# Antibody variants against a YruB-family glutaredoxin-like protein

A loop methionine, with its flexible, sulfur-bearing side chain, is the most distinctive residue of this site on a bacterial glutaredoxin-like protein of the YruB family. The binder is an antibody Fv with a heavy chain (HC) and a light chain (LC), each numbered sequentially.

Target: MKVTVYSTTTCPFCRMLRDYLYSKSIQYEDVLLEEHPDRVDEAVSNSAHMGVPVTVVINDDGSKQTVIGFNKEKLDQIFK

Starting design: VH: QVQLVQSGAEVKKPGASVKVSCKAFGYTSTFYAIHWVRQAPGQGLEWVGWIYRGAPITRYAQKFQGRVTMTRDTSISTAYMELSRLRSDDTAVYYCARSDVLPQYGLDSWGQGTMVTVSS VL: DIQMTQSPSSVSASVGDRVTIACQASQYVGYALNWYQQRPGKAPQLLIYAASRLQSGVPSRFSGSGSGTDFTLTINSLQPEDFATYYCQQLSEPPYTFGGGTKLEIK

This is the structural model for those sequences.
Amino acid sequence: MKVTVYSTTTCPFCRMLRDYLYSKSIQYEDVLLEEHPDRVDEAVSNSAHMGVPVTVVINDDGSKQTVIGFNKEKLDQIFK
Amino acid sequence: QVQLVQSGAEVKKPGASVKVSCKAFGYTSTFYAIHWVRQAPGQGLEWVGWIYRGAPITRYAQKFQGRVTMTRDTSISTAYMELSRLRSDDTAVYYCARSDVLPQYGLDSWGQGTMVTVSS
Amino acid sequence: DIQMTQSPSSVSASVGDRVTIACQASQYVGYALNWYQQRPGKAPQLLIYAASRLQSGVPSRFSGSGSGTDFTLTINSLQPEDFATYYCQQLSEPPYTFGGGTKLEIK
């Protein structure tokens, strides 16, 4: 399982998501879009959404799940 | 100063297609989207879809899926919405509107609207 | 899809009144909630973004509050130019749905 989060430093939902992932001991790449403007197109392409956070999970079988914003119900289904 | 200018009013028959343009002026960022929002006479706002400026990424409301196509030409800062198989209940004013993808959260600039009338 | 429910559908008020308009989302949208004003024959204009932040050039008599699913637009001391239709919109996830609108009329 590979987890990538597209985020900003000032986004309240991004902080909630980081706290959630920390509480579940989930390893993830945190892509701070202020520091990585070259990855904004990637973030939009993964979610077809104009905002952050966006969580992309690539499972070991290659399947991909995307969570827009802080959706605890969907996150709990992925991270049990 | 950001400005969106749309193509002129259209009168179409049922079954035809319409393509509306939206040209952006005064933008300095490439990280924005153009949304399309319609309003039937006397009714509320209905989100049709959006297209990202930076890559050809689109999202459409389900009721328009299969009938709407959104494209853009970044060399002239212009977005397009094409709606096919028109019917009388597609009669509406079609607005384009702009949002940033980082850090903006709202539709902060709107075009003047394009009236599309579908009648036999 | 997230359904946005506005109430009331219309309200009559006088200049100087305080008016509140409610907007409810069918699922959690956090702070991703905007308010727009539409005067007759005009395009909508952004008033409030991120639930409570005033867009540049919007008078301070407008305020927004709420988070999650329940939101309120408040207009203090109504002015003649405030008689318009108001829409909420969620931007939490596509499709970015609007509320049904609240028409504010002069009493």

All structures and outcomes here are model predictions, untested by experiment. Each design is made from and compared with the incumbent, the best design so far.

## HC Y52L

HC Y52, in CDR-H2, hydrogen-bonds to target D41 and lies against D41 and V44. What happens with leucine?

Result: The design is a far poorer predicted binder, and the start remains the incumbent. No reliable pose emerges, plausibly because leucine lacks both the ring and the hydroxyl.

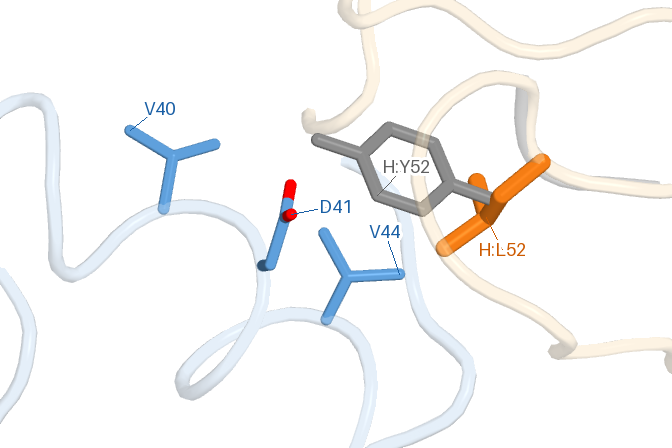
HC Y52L laid onto the incumbent's pose near target V40, D41 and V44, with the old side chain gray, the new one orange and target residues blue. Throughout, dashed lines are the polar contacts of just the one model drawn; the description keeps to bonds found in a majority of the models.

## HC Y52A

How does alanine fare in place of the same tyrosine, beside target D41 and V44?

Result: It is predicted to bind far worse and cannot be placed with confidence. A methyl group probably leaves this part of the target helix uncovered.

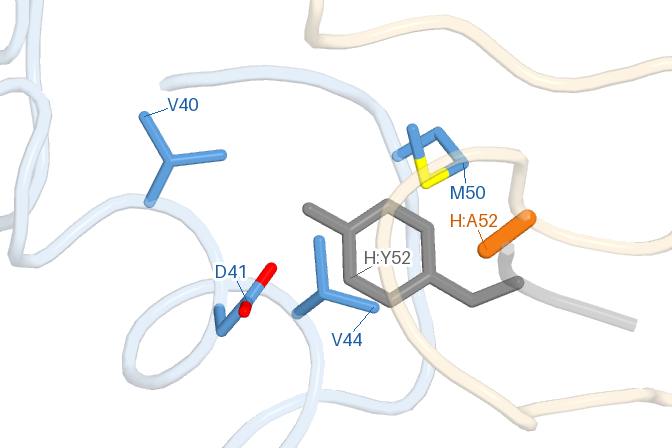
HC Y52A with target V40, D41, V44 and M50.

## HC F31K

HC F31, in CDR-H1, rests against target helix residues P37 and V40. What does lysine do here?

Result: Predicted binding is about the same, so the incumbent stays. Lysine keeps target V40, loses P37 and forms a salt bridge with D41, which may offset the missing ring.

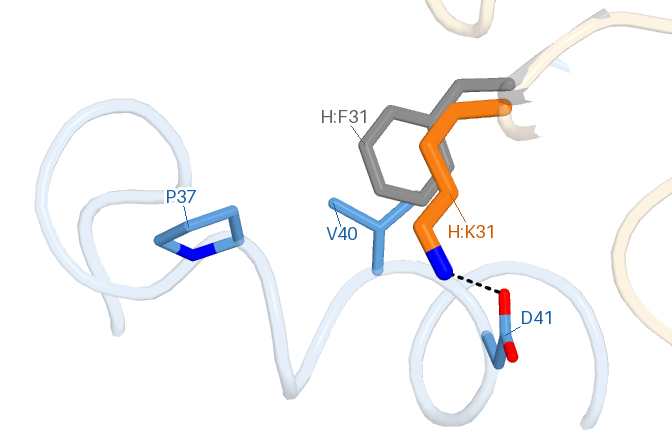
HC F31K with target P37, V40 and D41.

## HC Y52R

What follows when arginine replaces HC Y52, which touches target V44 and hydrogen-bonds to D41?

Result: This is a far poorer predicted binder, with no dependable pose. Although arginine could in principle pair with aspartate, all three substitutions suggest that the position needs tyrosine's combination of flat ring and hydroxyl.

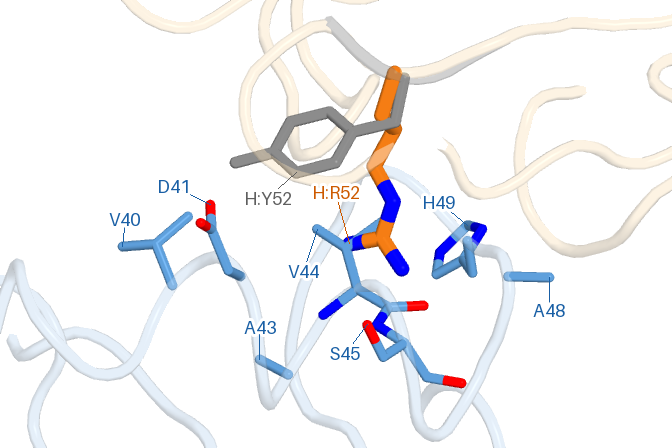
HC Y52R laid onto the incumbent's pose near target D41, V44, S45 and A48.

## LC P94A

LC P94, in CDR-L3, only grazes target A48, H49 and I68. How does alanine compare?

Result: The prediction hardly moves, and the mutation is not kept. Alanine makes no lasting contact. HC R59 gains a hydrogen bond to the target A48 backbone while LC Y96 loses one to the target M50 backbone, perhaps an even trade.

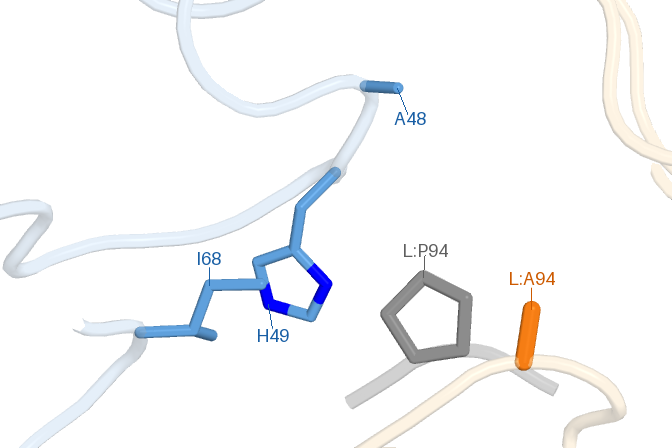
LC P94A with target A48, H49 and I68.

## HC V101F + HC L102I + LC Y31F

In CDR-H3, HC V101 touches target V44 and M50, and HC L102 touches target T8 and L33. LC Y31, in CDR-L1, meets target F13. What do these mutations do together?

Result: The design is predicted to bind about as well as the incumbent, which stays. HC F101 spreads across target L33, V40, V44, M50, G51 and V52. HC I102 keeps only target L33, and LC F31 shifts to target P12. Gains and losses may cancel, but the individual effects cannot be separated.

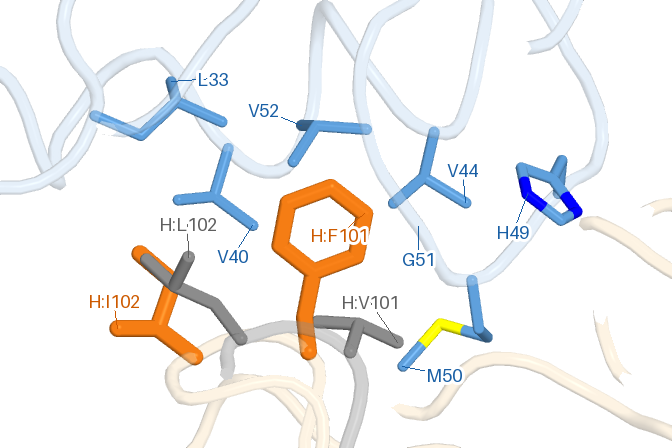
HC V101F + HC L102I with target L33, V40, V44, M50 and V52.

## HC F31Y + LC G30N + LC P94T

HC F31 covers target P37 and V40. LC G30, in CDR-L1, brushes target F13, and LC P94 skims target A48, H49 and I68. How does this combination fare?

Result: It is predicted to bind far worse and is dropped. Without a trustworthy pose, the contacts offer no explanation, and no single mutation can be blamed.

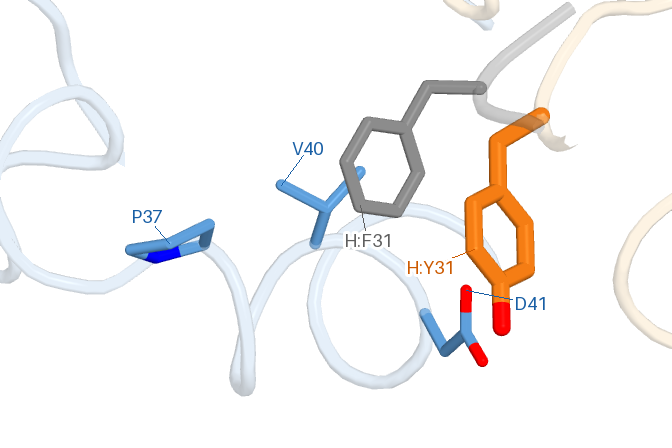
HC F31Y laid onto the incumbent's pose near target P37, V40 and D41.

## HC L102A

HC L102 leans on target T8 and L33. What happens when it shrinks to alanine?

Result: Predicted binding is essentially unchanged, and leucine stays. Alanine touches target V52 and forms a backbone-to-backbone hydrogen bond with M50, while LC Y31 loses target F13. The new contacts may compensate for the old.

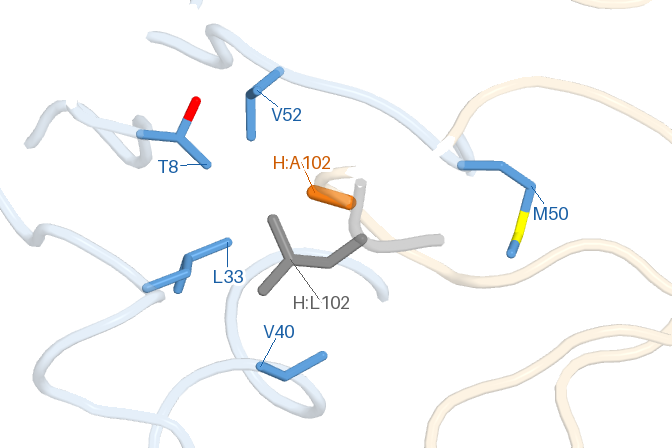
HC L102A with target T8, L33, M50 and V52.

## HC W50N

HC W50, in CDR-H2, lies across target V44, A48 and H49. What is the effect of asparagine?

Result: A far poorer predicted binder emerges, with no reliable placement on the target. A small polar amide probably cannot replace the broad indole surface where the target's helix gives way to a loop.

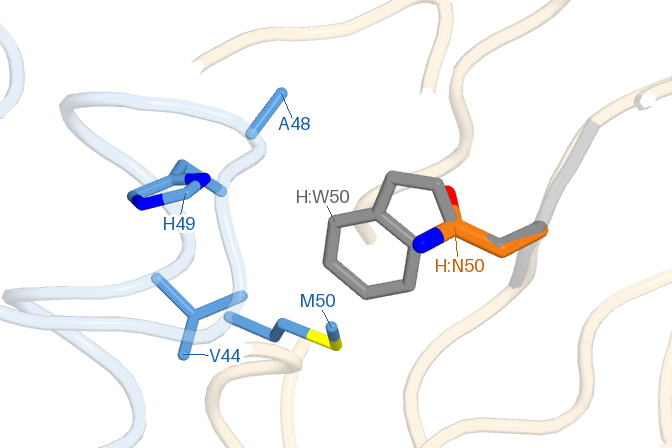
HC W50N laid onto the incumbent's pose near target V44, A48, H49 and M50.

## LC G30M

LC G30 has only a glancing contact with target F13. What does methionine change?

Result: The design is a comparable predicted binder and is not carried forward. Methionine reaches target F13 and M16, but the cost of ordering a flexible side chain may cancel the gain.

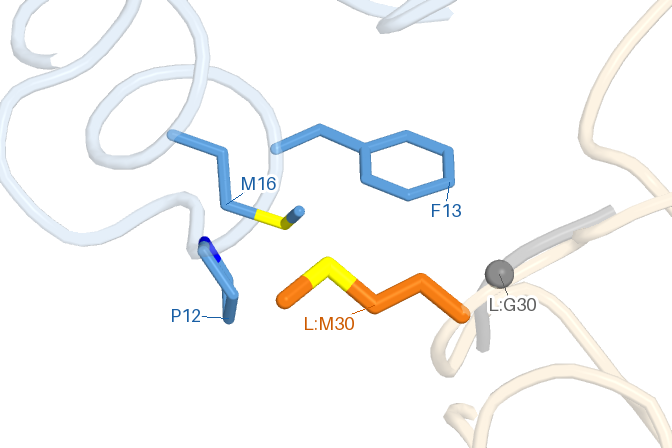
LC G30M with target P12, F13 and M16.

## LC S92K

LC S92, in CDR-L3, lightly contacts target H49 and I68. How does lysine fare?

Result: The design is predicted to bind far worse, and its pose is uncertain. A positive charge may be hard to accommodate beside the target's histidine and nonpolar isoleucine.

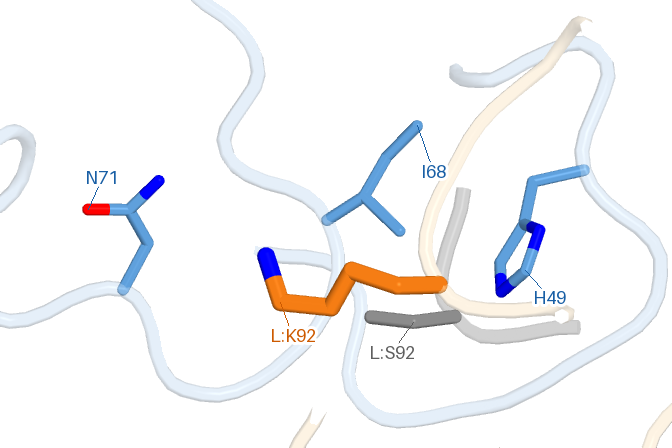
LC S92K laid onto the incumbent's pose near target H49, I68 and N71.

## HC L102T

What happens if threonine replaces HC L102 against target T8 and L33?

Result: Predicted binding holds level, and the incumbent stays. Threonine has no persistent target contact, which suggests, as alanine did, that leucine's contacts are dispensable.

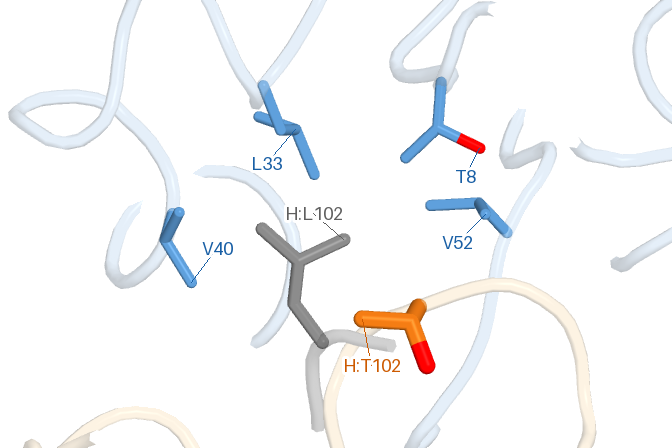
HC L102T with target T8, L33, V40 and V52.

## HC H35F

HC H35, in CDR-H1, only just reaches target M50. How does phenylalanine compare?

Result: It is predicted to bind about equally well and is not kept. The ring settles against target M50, but this extra contact brings no evident benefit.

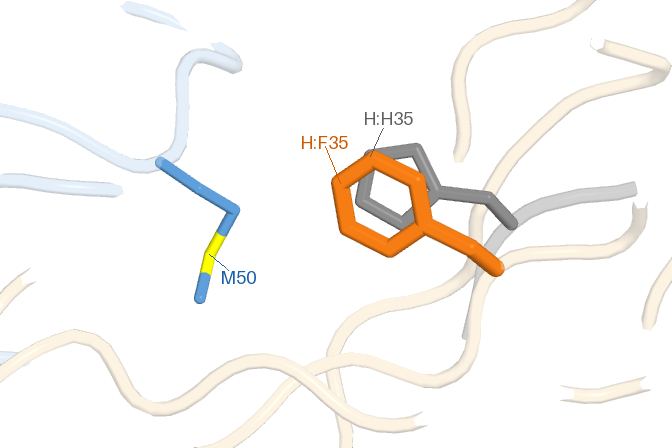
HC H35F with target M50.

## HC S99Q

HC S99, in CDR-H3, also makes marginal contact with target M50. What does glutamine do?

Result: The design is a better predicted binder and becomes the incumbent. Glutamine lies against target M50, and its greater length probably fills space that serine leaves open. Since HC H35F also added contact there, the position or character of that contact seems to matter.

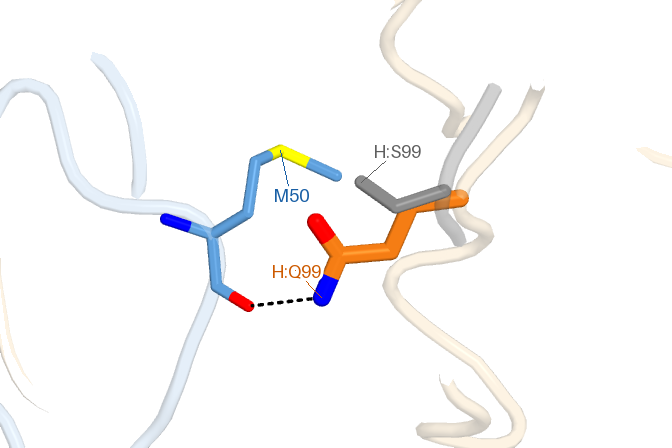
HC S99Q with target M50.

## HC V101I

In the incumbent, now carrying HC S99Q, HC V101 touches target V40 and M50. What is the effect of isoleucine?

Result: Little changes in predicted binding, so valine stays. Isoleucine meets the same residues, and its extra carbon apparently adds nothing useful.

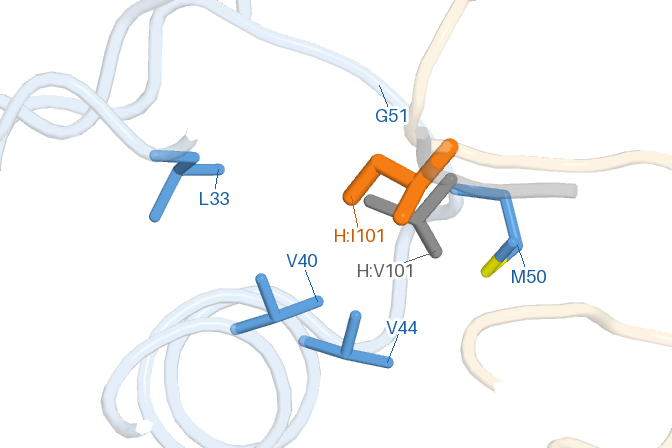
HC V101I with target L33, V40, V44 and M50.

## LC A32D

LC A32, in CDR-L1, has no consistent contact with the target. What happens with aspartate?

Result: This is a similar predicted binder, and alanine stays. Aspartate merely brushes target F13, so its charge probably remains outside the tightly fitted part of the interface.

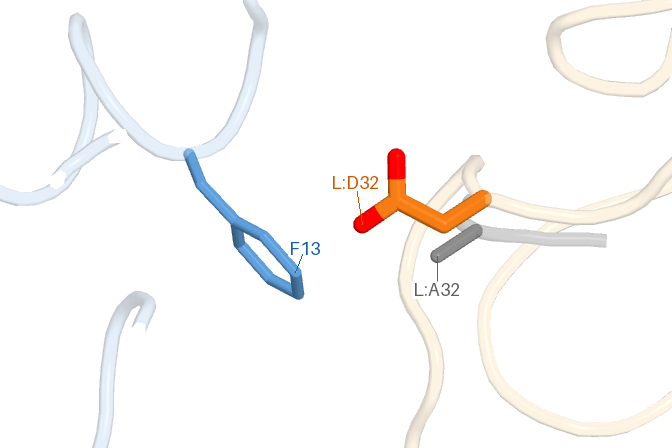
LC A32D with target F13.

## HC Q104N + HC Y105E + LC S92L

In CDR-H3, HC Q104 grazes target M50, G51 and V52, while HC Y105 makes no lasting contact. LC S92 skims target H49 and I68. How do these mutations fare together?

Result: The design is predicted to bind better, and all three join HC S99Q in the incumbent. HC N104 hydrogen-bonds to the target M50 backbone, and the LC L92 backbone hydrogen-bonds to target H49. HC E105 has no stable contact, while HC F31 gains one with target D41.

The new hydrogen bonds may secure the target loop, though no mutation can be credited alone. Leucine's acceptance at LC 92 hints that lysine's problem was charge or length more than bulk.

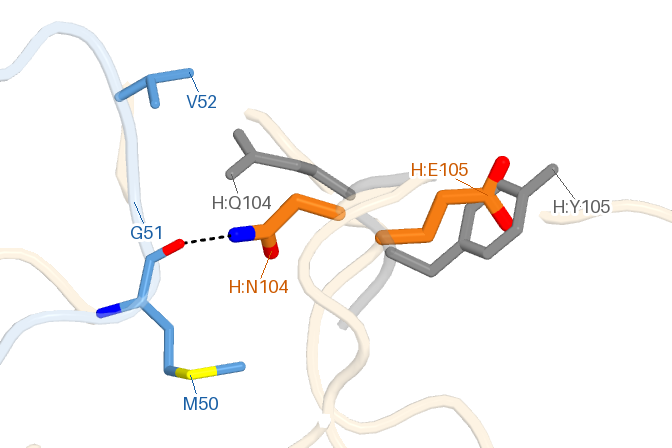
HC Q104N + HC Y105E with target M50, G51 and V52.

## LC Q55H

LC Q55, in CDR-L2, makes no sustained contact with the target. What does histidine change?

Result: The design is a better predicted binder and takes over as incumbent. Histidine has no regular target contact either, so the contacts do not explain the gain. An indirect effect on neighbouring binder loops is possible.

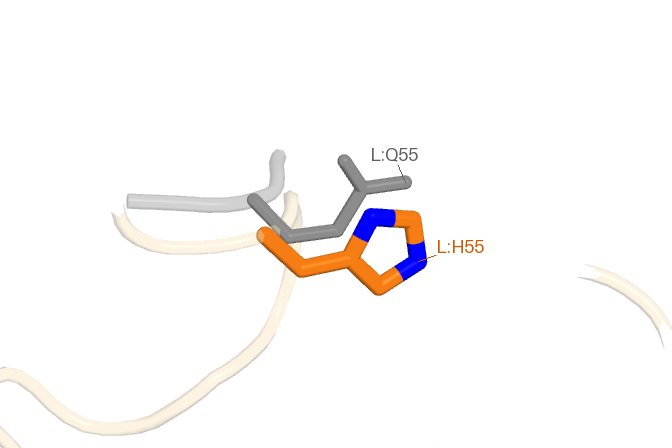
LC Q55H, with no target residue close enough to be drawn.

## The resulting design

The best design overall carries HC S99Q + HC Q104N + HC Y105E + LC Q55H + LC S92L. It is predicted to bind far better than the start, and its interface is modelled with moderate confidence.

Final design: VH: QVQLVQSGAEVKKPGASVKVSCKAFGYTSTFYAIHWVRQAPGQGLEWVGWIYRGAPITRYAQKFQGRVTMTRDTSISTAYMELSRLRSDDTAVYYCARQDVLPNEGLDSWGQGTMVTVSS VL: DIQMTQSPSSVSASVGDRVTIACQASQYVGYALNWYQQRPGKAPQLLIYAASRLHSGVPSRFSGSGSGTDFTLTINSLQPEDFATYYCQQLLEPPYTFGGGTKLEIK

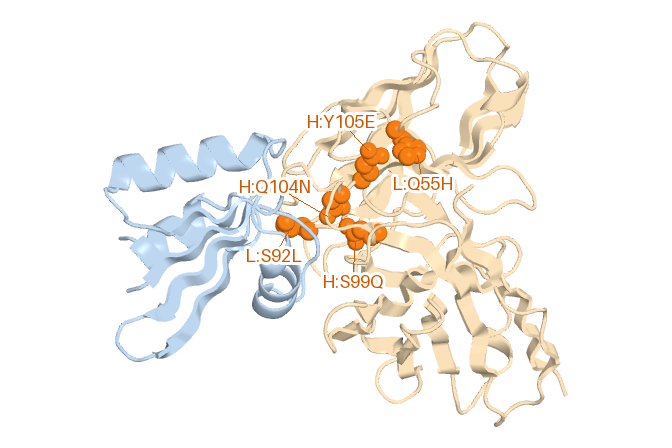
The whole final complex, with the target pale blue, the binder pale orange and side chains that differ from the start as orange spheres.

## What this target wants from a binder

The predictions favor enclosing target M50, here with HC A33, W50, Y52, Q99 and V101. They also favor hydrogen bonds along its loop: HC N104 to the target M50 backbone, LC Y31 to the target V52 backbone, and both LC Y96 and the LC L92 backbone to target H49.

Two aromatic residues appear to carry the interface: tyrosine at HC 52, which covers the target helix and bonds to its D41, and tryptophan at HC 50. Glutamine is favored over serine at HC 99, and histidine over glutamine at LC 55, the latter for no visible reason. HC 102 tolerates varied side chains, and HC 101 accepts the larger hydrophobic ones tried.

The predictions argue against leucine, alanine or arginine at HC 52, asparagine at HC 50, lysine at LC 92, and the combination HC F31Y + LC G30N + LC P94T. Extra hydrophobic contact, as at HC 35 or LC 30, does not by itself make a better predicted binder.